Substitutions in a minibinder against a Methylobacterium DUF3617 family protein

The target was a DUF3617 family protein from Methylobacterium.

Target sequence: MTNRLRLALLCALLGLPCTAHAQAALRLEGSCEKLIVNGQDLSASCSDVLMNAVNRNRTSFDFSAKDGQTISFSGNGAQQEATEETDPLQPINLVMVGKDGTPTLAIGACRFSAPEPGRTAITCEASTADGRAFAGTFVTAAKAAEKGAPGAPAR

Starting binder sequence: STIEQLIYLIQRNIGKLSETIDEADRAEVEEGDMFEFKKLVQGIKFLSIQLKFLVDLLIEEAESQ

Modelled complex:
Amino acid sequence: MTNRLRLALLCALLGLPCTAHAQAALRLEGSCEKLIVNGQDLSASCSDVLMNAVNRNRTSFDFSAKDGQTISFSGNGAQQEATEETDPLQPINLVMVGKDGTPTLAIGACRFSAPEPGRTAITCEASTADGRAFAGTFVTAAKAAEKGAPGAPAR
Amino acid sequence: STIEQLIYLIQRNIGKLSETIDEADRAEVEEGDMFEFKKLVQGIKFLSIQLKFLVDLLIEEAESQ
């Protein structure tokens, strides 16, 4: 294996989206069952891909519509674990409309439920101080059935 | 302003917290529903944690002024 062959492999790897600097971001494939943006029902145009990311203690769930609209629900609070009476949830305190939009302060949560074995429903709700309401429901196949937390972001 | 938005959200959160406490008190007094009482207490916990995060943000914003 010559040094030139190693350099060629490195150049090819630099052309790929990269593994070495991947943040804890996860593309969840499934079914978007609801998307409400500022009171408008966009469920029919909701994409069946949900992006879930963790950056510096901020967890986000990004819904996308076919027209390019994106709605990000995010929060920097610790996830609340399930109890016998409640599903686990991620507190939400920011909503961002569009990729270049300004994050807006909100109150809400994303809740994680198991509508049936092998499936997880991610149900997000939030409202902003200016009275806008946002909601989304995404259902995906379970990947690791070890716990109720969204352990979907693998280590 | 961001401060005004945070104060509004804190006020809304306190309103929800007060309502949830009243519901939990009724669930206990009517004695019929310890499951509902425990569920409402978890809601009180969630709203309290959310309130703390809103107050922390308000402190940060006030200190940046």

All structures and outcomes described here were predicted by computation, and none was measured in the laboratory.

The first step, Ile49Val in the binder's second helix, made no appreciable difference to the calculation. Neither version could be placed reliably on the target, so there were no contacts to compare. Removing one carbon from this branched side chain did not help, and the starting design was kept.

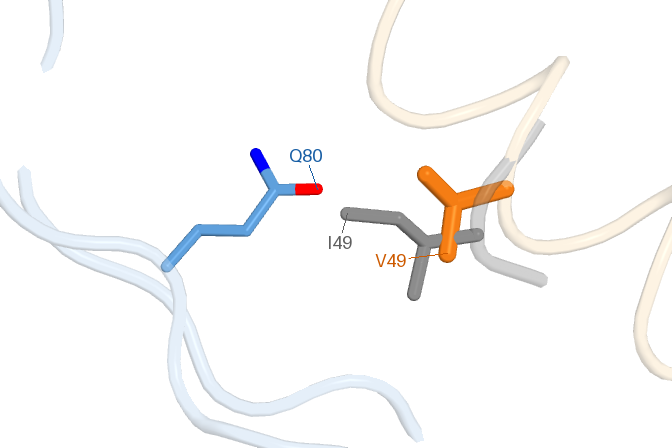
Ile49Val near target Gln80, with the old side chain in gray, the new one in orange and the target in blue. Dashes in these pictures mark polar contacts in a single prediction; the text goes by what most predictions agree on, which may be fewer bonds.

With Phe53Asp, one turn further along that helix, the modelled interface improved greatly. The binder now adopted a well-defined position, although Asp53 itself only grazed target Gly77. So light a contact hardly explains the gain. Possibly the aromatic ring had obstructed docking, whereas a short, polar side chain could sit beside the target loop and remain hydrated. This became the best design so far.

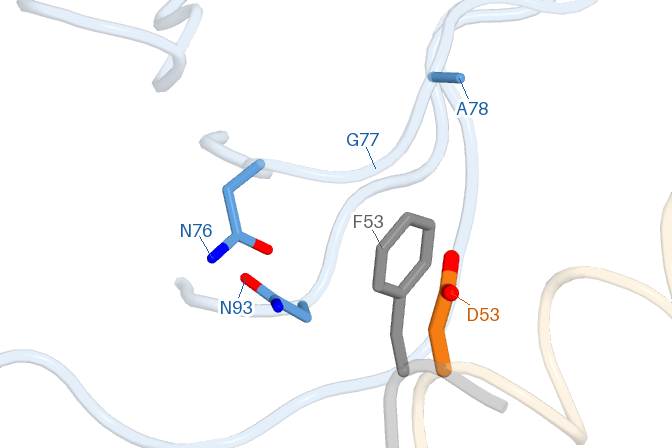
Phe53Asp with target Asn76, Gly77, Ala78 and Asn93.

Leu57Met, toward the end of helix 2, left the modelled interface about as good as before. Leucine had brushed target Asn93, and the more flexible methionine brushed both Asn93 and Leu105. Neither packed firmly, which suggested a peripheral position, and Leu57 stayed.

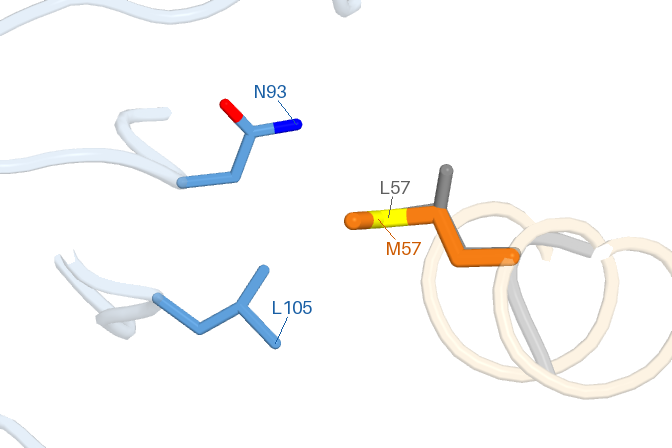
Leu57Met beside target Asn93 and Leu105.

The calculation disfavored Gln42Leu, earlier in helix 2. Both residues lay against target Thr83 and Thr86 and hydrogen-bonded through their own backbone to target Gln80. Since the contacts were unchanged, the cost may have been chemical: a polar amide probably suits this loop of threonines and glutamates better than a purely hydrocarbon side chain.

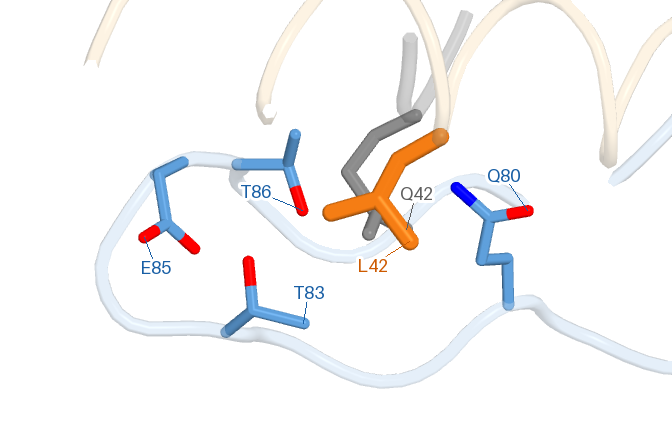
Gln42Leu among target Gln80, Thr83, Glu85 and Thr86.

Next came Gln5His, near the start of helix 1, and the modelled interface deteriorated. Histidine rested on target Ala129 just as glutamine had, so the contacts offered no clear cause. A rigid ring may have adapted less easily to this loop than a flexible chain.

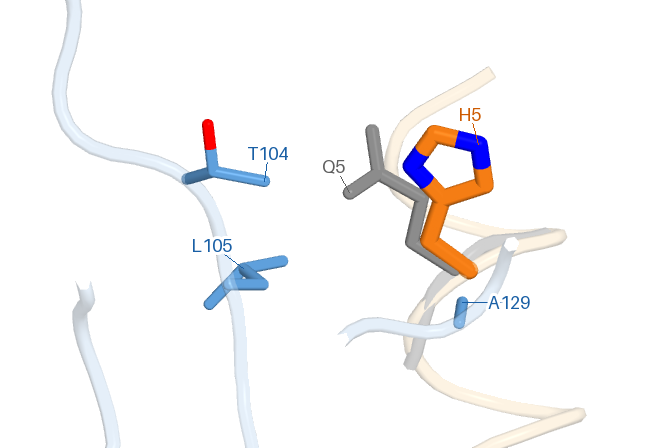
Gln5His with target Thr104, Leu105 and Ala129.

Asp53Tyr was strongly disfavored. Where aspartate had only grazed target Gly77, tyrosine formed a hydrogen bond to target Asn93. Elsewhere, binder Leu54 gained packing on target Ile107 while binder Asn13 lost it, and the backbones of binder Gln42 and Phe46 both lost their hydrogen bonds to target Gln80. Together with the original phenylalanine, this suggested that an aromatic ring at position 53 disturbs the seating of helix 2, at a cost one new hydrogen bond cannot repay.

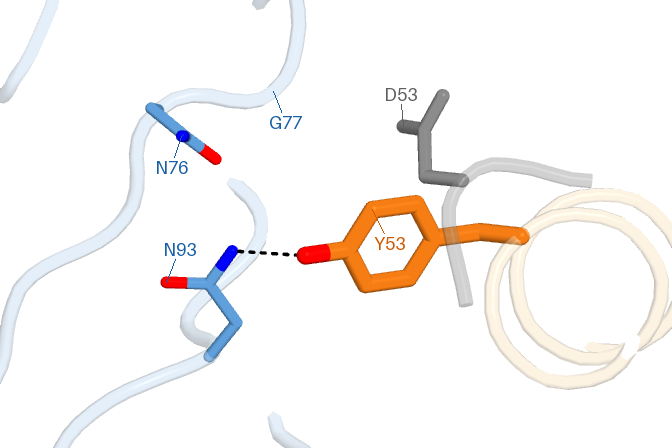
Asp53Tyr near target Asn76, Gly77 and Asn93.

In helix 1, Leu6Phe made the modelled interface deteriorate. Both side chains packed against target Leu105, so the larger ring found no additional partner. The pairing remained hydrophobic, and the likeliest inference is that leucine had the better shape for it.

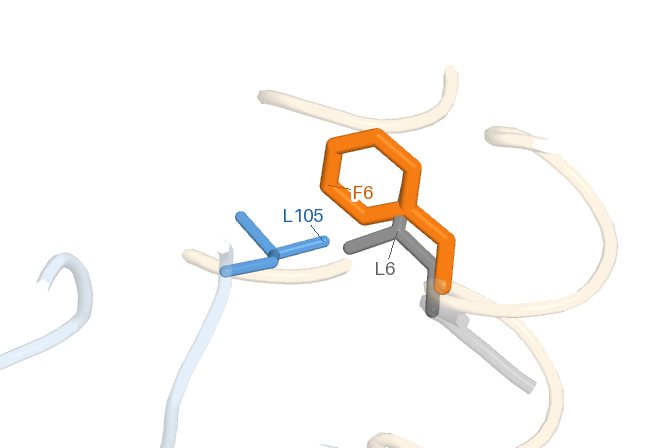
Leu6Phe next to target Leu105.

The paired substitution Phe35Lys/Leu54Phe, both in helix 2, was heavily disfavored by the calculation. Phe35 had leaned on target Glu85 and Leu54 had just reached target Ile107, but the variant had no dependable docking arrangement. Lysine opposite a glutamate might look attractive, yet it meant giving up an aromatic packing surface, and the new ring at 54 may have crowded the target strand. Either change could have been responsible.

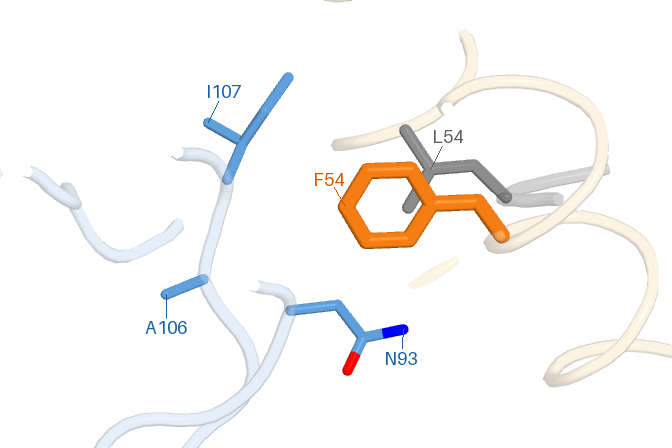
Leu54Phe with target Asn93, Ala106 and Ile107.

Gln5Ile was disfavored relative to the best design so far. Residue 5 moved its packing from target Ala129 to target Leu105. Binder Gln42 gained a hydrogen bond to target Gln80, and binder Phe46 and Leu54 gained packing on target Gln90 and Ile107, respectively. However, binder Asn13 and Gln50 both stopped packing on Ile107. A plausible hydrophobic pairing thus seemed to rearrange the interface at a net cost.

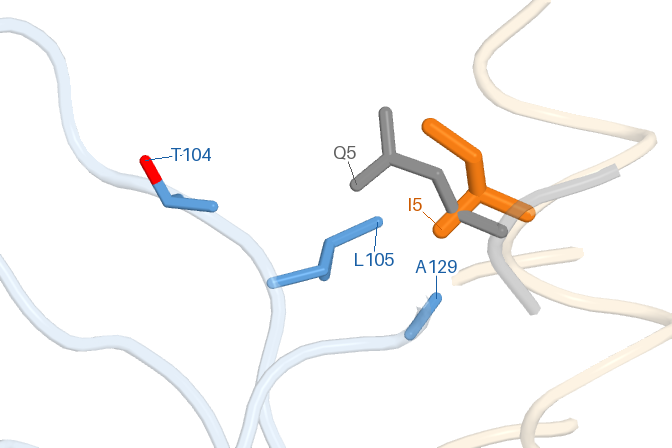
Gln5Ile alongside target Thr104, Leu105 and Ala129.

The calculation was essentially indifferent to Gln5Glu. Glutamate, almost the same shape as glutamine, preserved the contact with target Ala129. Set against histidine and isoleucine, this implied that a flexible, polar chain mattered more here than the absence of charge. Gln5 was retained.

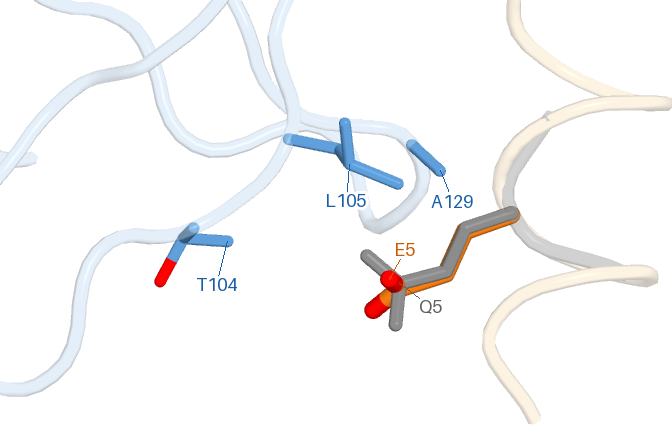
Gln5Glu near target Thr104, Leu105 and Ala129.

After Phe46Trp, in the middle of helix 2, the modelled interface deteriorated sharply. Phenylalanine had nestled among target Gln80, Leu89, Pro91 and Ala109, with its backbone hydrogen-bonded to Gln80. Tryptophan kept only Leu89 and Pro91. Binder Gln42 also lost its backbone bond to Gln80, and binder Asn13 came away from target Ile107, although binder Arg12 and Leu54 gained packing there. The indole was probably too large to settle into this mostly hydrophobic site.

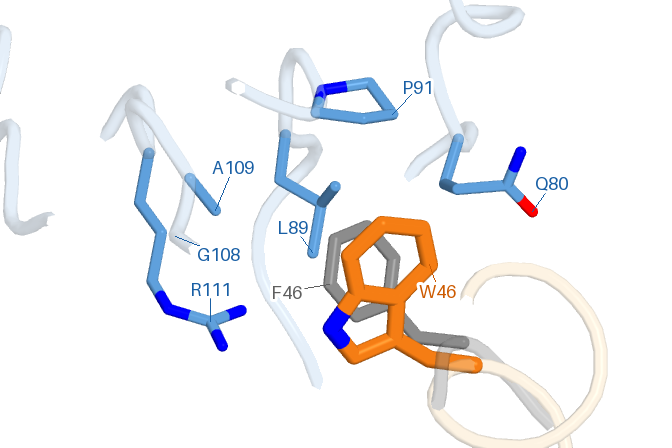
Phe46Trp among target Gln80, Leu89, Pro91, Gly108, Ala109 and Arg111.

Phe46Arg/Asp53Tyr was also strongly disfavored, and the binder no longer had a reliable placement. Arginine put a charge where phenylalanine had met nonpolar target side chains, which was probably costly. However, Asp53Tyr had been very damaging alone, so this step could not establish how much harm arginine added.

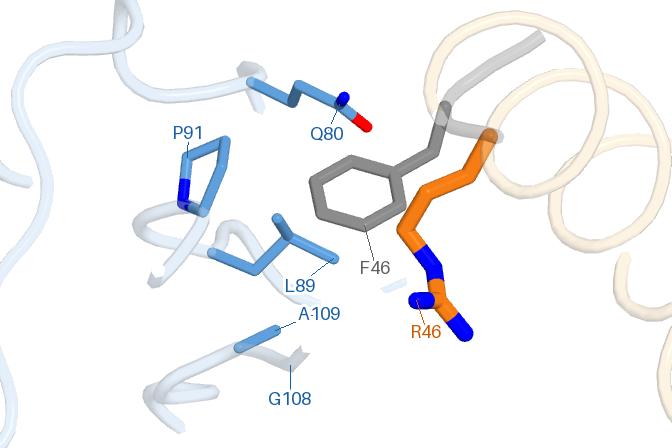
Phe46Arg with target Gln80, Leu89, Pro91, Gly108 and Ala109.

Gln5Tyr brought a large deterioration in the modelled interface. Tyrosine still lay against target Ala129, so the contacts did not account for the size of the loss. It did fit the pattern at this position, where rings and branching near the backbone fared poorly and the bulkiest residue fared worst.

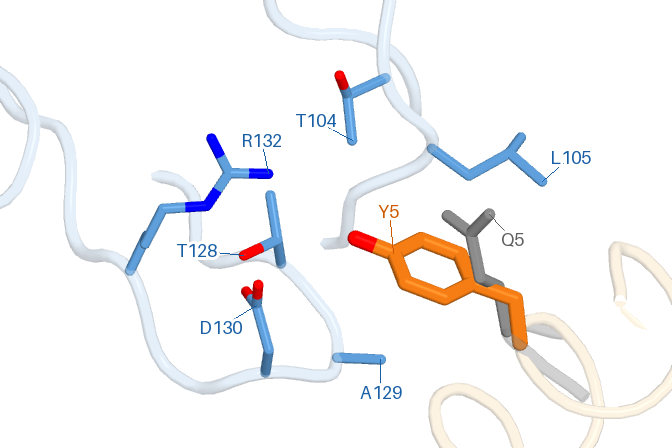
Gln5Tyr with target Thr104, Leu105, Thr128, Ala129, Asp130 and Arg132.

Phe35Gly, near the beginning of helix 2, was disfavored by the calculation. Packing against target Glu85 dwindled to a faint touch once the side chain was gone. The ring may have been useful for covering glutamate's carbon chain, and glycine also tends to destabilize helices, so both effects could have contributed.

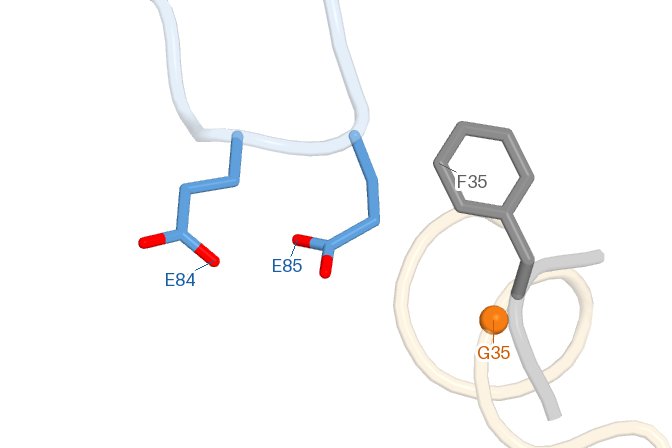
Phe35Gly beside target Glu84 and Glu85.

With Tyr8Lys in helix 1, the modelled interface improved. Both residues packed on target Ala129, leaving the gain unexplained by contacts alone. Lysine can offer its methylene groups for packing while holding its charge in water, and it favors helices more than tyrosine does, either of which might have helped. Lys8 joined Asp53 in the best design so far.

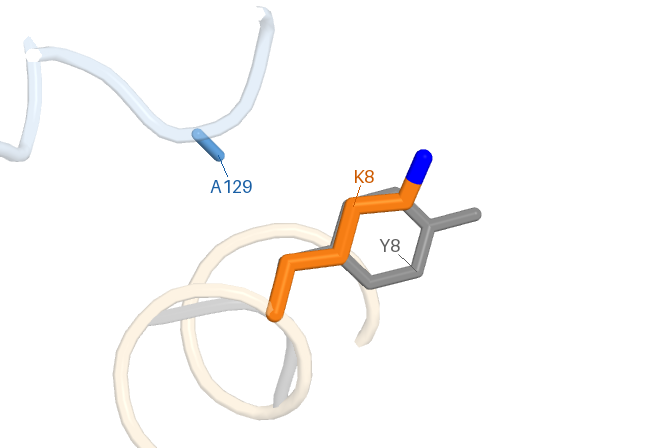
Tyr8Lys next to target Ala129.

Asp25Tyr/Gln42His was neither favored nor disfavored against that design. Position 25, in helix 1, had no persistent contact with the target in either form. His42 reproduced glutamine's packing on target Thr83 and Thr86 and its backbone hydrogen bond to target Gln80. Given the earlier leucine result, this was consistent with a preference for polarity at 42, though histidine was not tested alone. Neither substitution was carried forward.

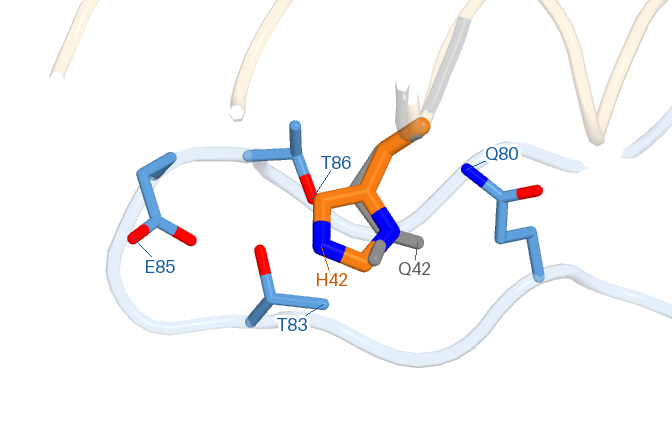
Gln42His among target Gln80, Thr83, Glu85 and Thr86.

The step Lys39His/Leu57Asn, both in helix 2, made the modelled interface deteriorate severely. Lys39 had rested on target Thr86 and Leu57 had skimmed target Asn93, but the variant could not be docked with confidence. Losing a long, positive side chain near the target's acidic loop may have mattered, as may asparagine's weak tendency to form helices. The two effects could not be separated.

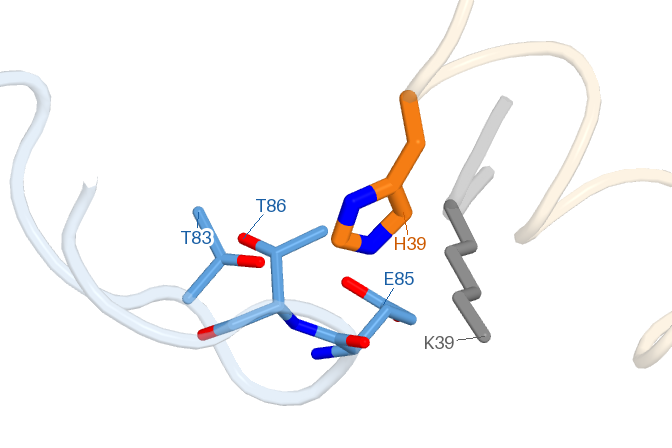
Lys39His with target Thr83, Glu85 and Thr86, the variant superimposed on the earlier design's pose.

The calculation strongly disfavored Leu9His/Gln50Met, which changed one residue in each helix. Leu9 had packed against target Leu105, Ala106, Ile107 and Ala129. Histidine kept the first three and hydrogen-bonded to the Ala106 backbone, but lost Ala129. Met50 kept glutamine's contact with target Ile107 and reached target Asn93, but gave up the hydrogen bond to the backbone of target Gly108.

The binder also shifted. Its Gln5 and Lys8 left target Ala129, and its Arg12 lost a hydrogen bond to that residue's backbone while gaining packing on target Ile107. A polar ring on a hydrophobic patch and a missing amide beside the strand were both plausible causes, though neither was isolated.

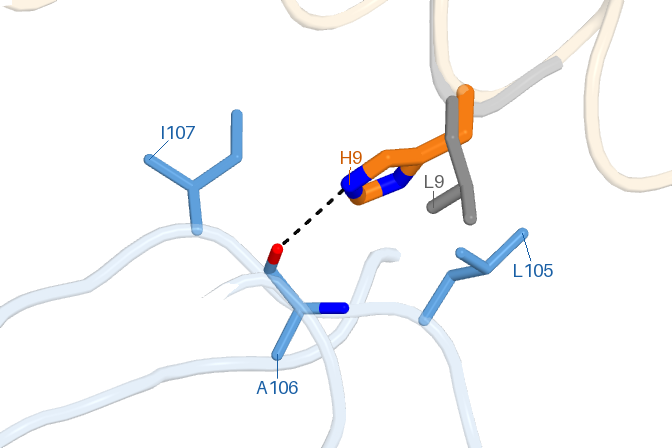
Leu9His with target Leu105, Ala106 and Ile107, the old binder superimposed on the new pose.

Arg12Met/Ile49Asn, again one substitution in each helix, was favored by the calculation and carried forward. Arg12 had hydrogen-bonded to target Ser127 and to the backbones of target Thr128 and Ala129, whereas methionine only brushed those three and Ile107. Ile49 had made no lasting contact, and asparagine just reached target Gln80. These contacts did not explain the improvement. Arginine's bonds may have barely repaid the cost of removing water from its charge, or a polar residue may have suited the surroundings of Gln80. The credit belonged to the pair.

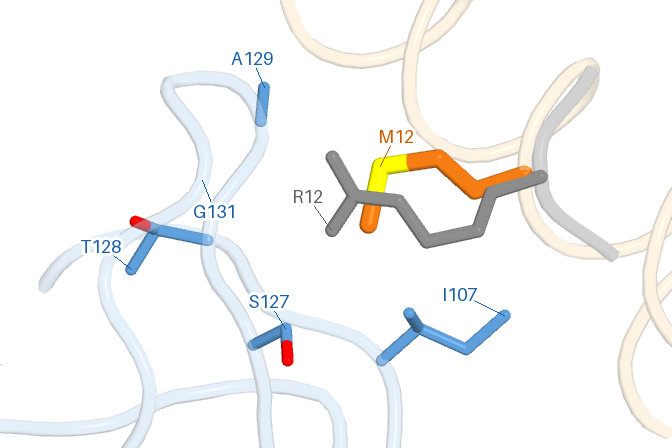
Arg12Met with target Ile107, Ser127, Thr128, Ala129 and Gly131.

The best design overall carried Tyr8Lys/Arg12Met/Ile49Asn/Phe53Asp. It was strongly favored over the start, and its interface was predicted with confidence.

Final binder sequence: STIEQLIKLIQMNIGKLSETIDEADRAEVEEGDMFEFKKLVQGIKFLSNQLKDLVDLLIEEAESQ

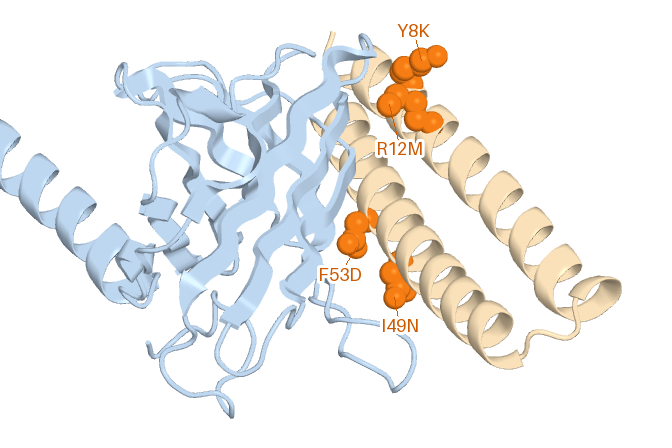
The whole final complex, with the target in pale blue, the binder in pale orange and the side chains that differ from the start as orange spheres.

For this target, the predictions favored two well-fitted hydrophobic anchors on the binder: Phe46 against target Gln80, Leu89, Pro91 and Ala109, and Leu9 against target Leu105, Ala106, Ile107 and Ala129. Binder Leu6 and Asn13 extended the packing over Leu105 and Ile107. Hydrogen bonds ran from the binder backbone at 42 and 46 to target Gln80, and from binder Gln50 to the target backbone at Gly108. Binder Phe35, Lys38, Lys39 and a polar residue at 42 covered the target loop from Thr83 to Thr86.

Around that core, the calculation preferred a small, polar aspartate at binder position 53, glutamine or glutamate at 5, lysine at 8, and Met12 together with Asn49. It disfavored aromatic rings at 5, 6 and 53, isoleucine at 5, tryptophan at 46, leucine at 42 and glycine at 35. Added bulk or a new hydrogen bond brought no predicted benefit when the existing bonds to target Gln80 or Gly108 were lost in exchange.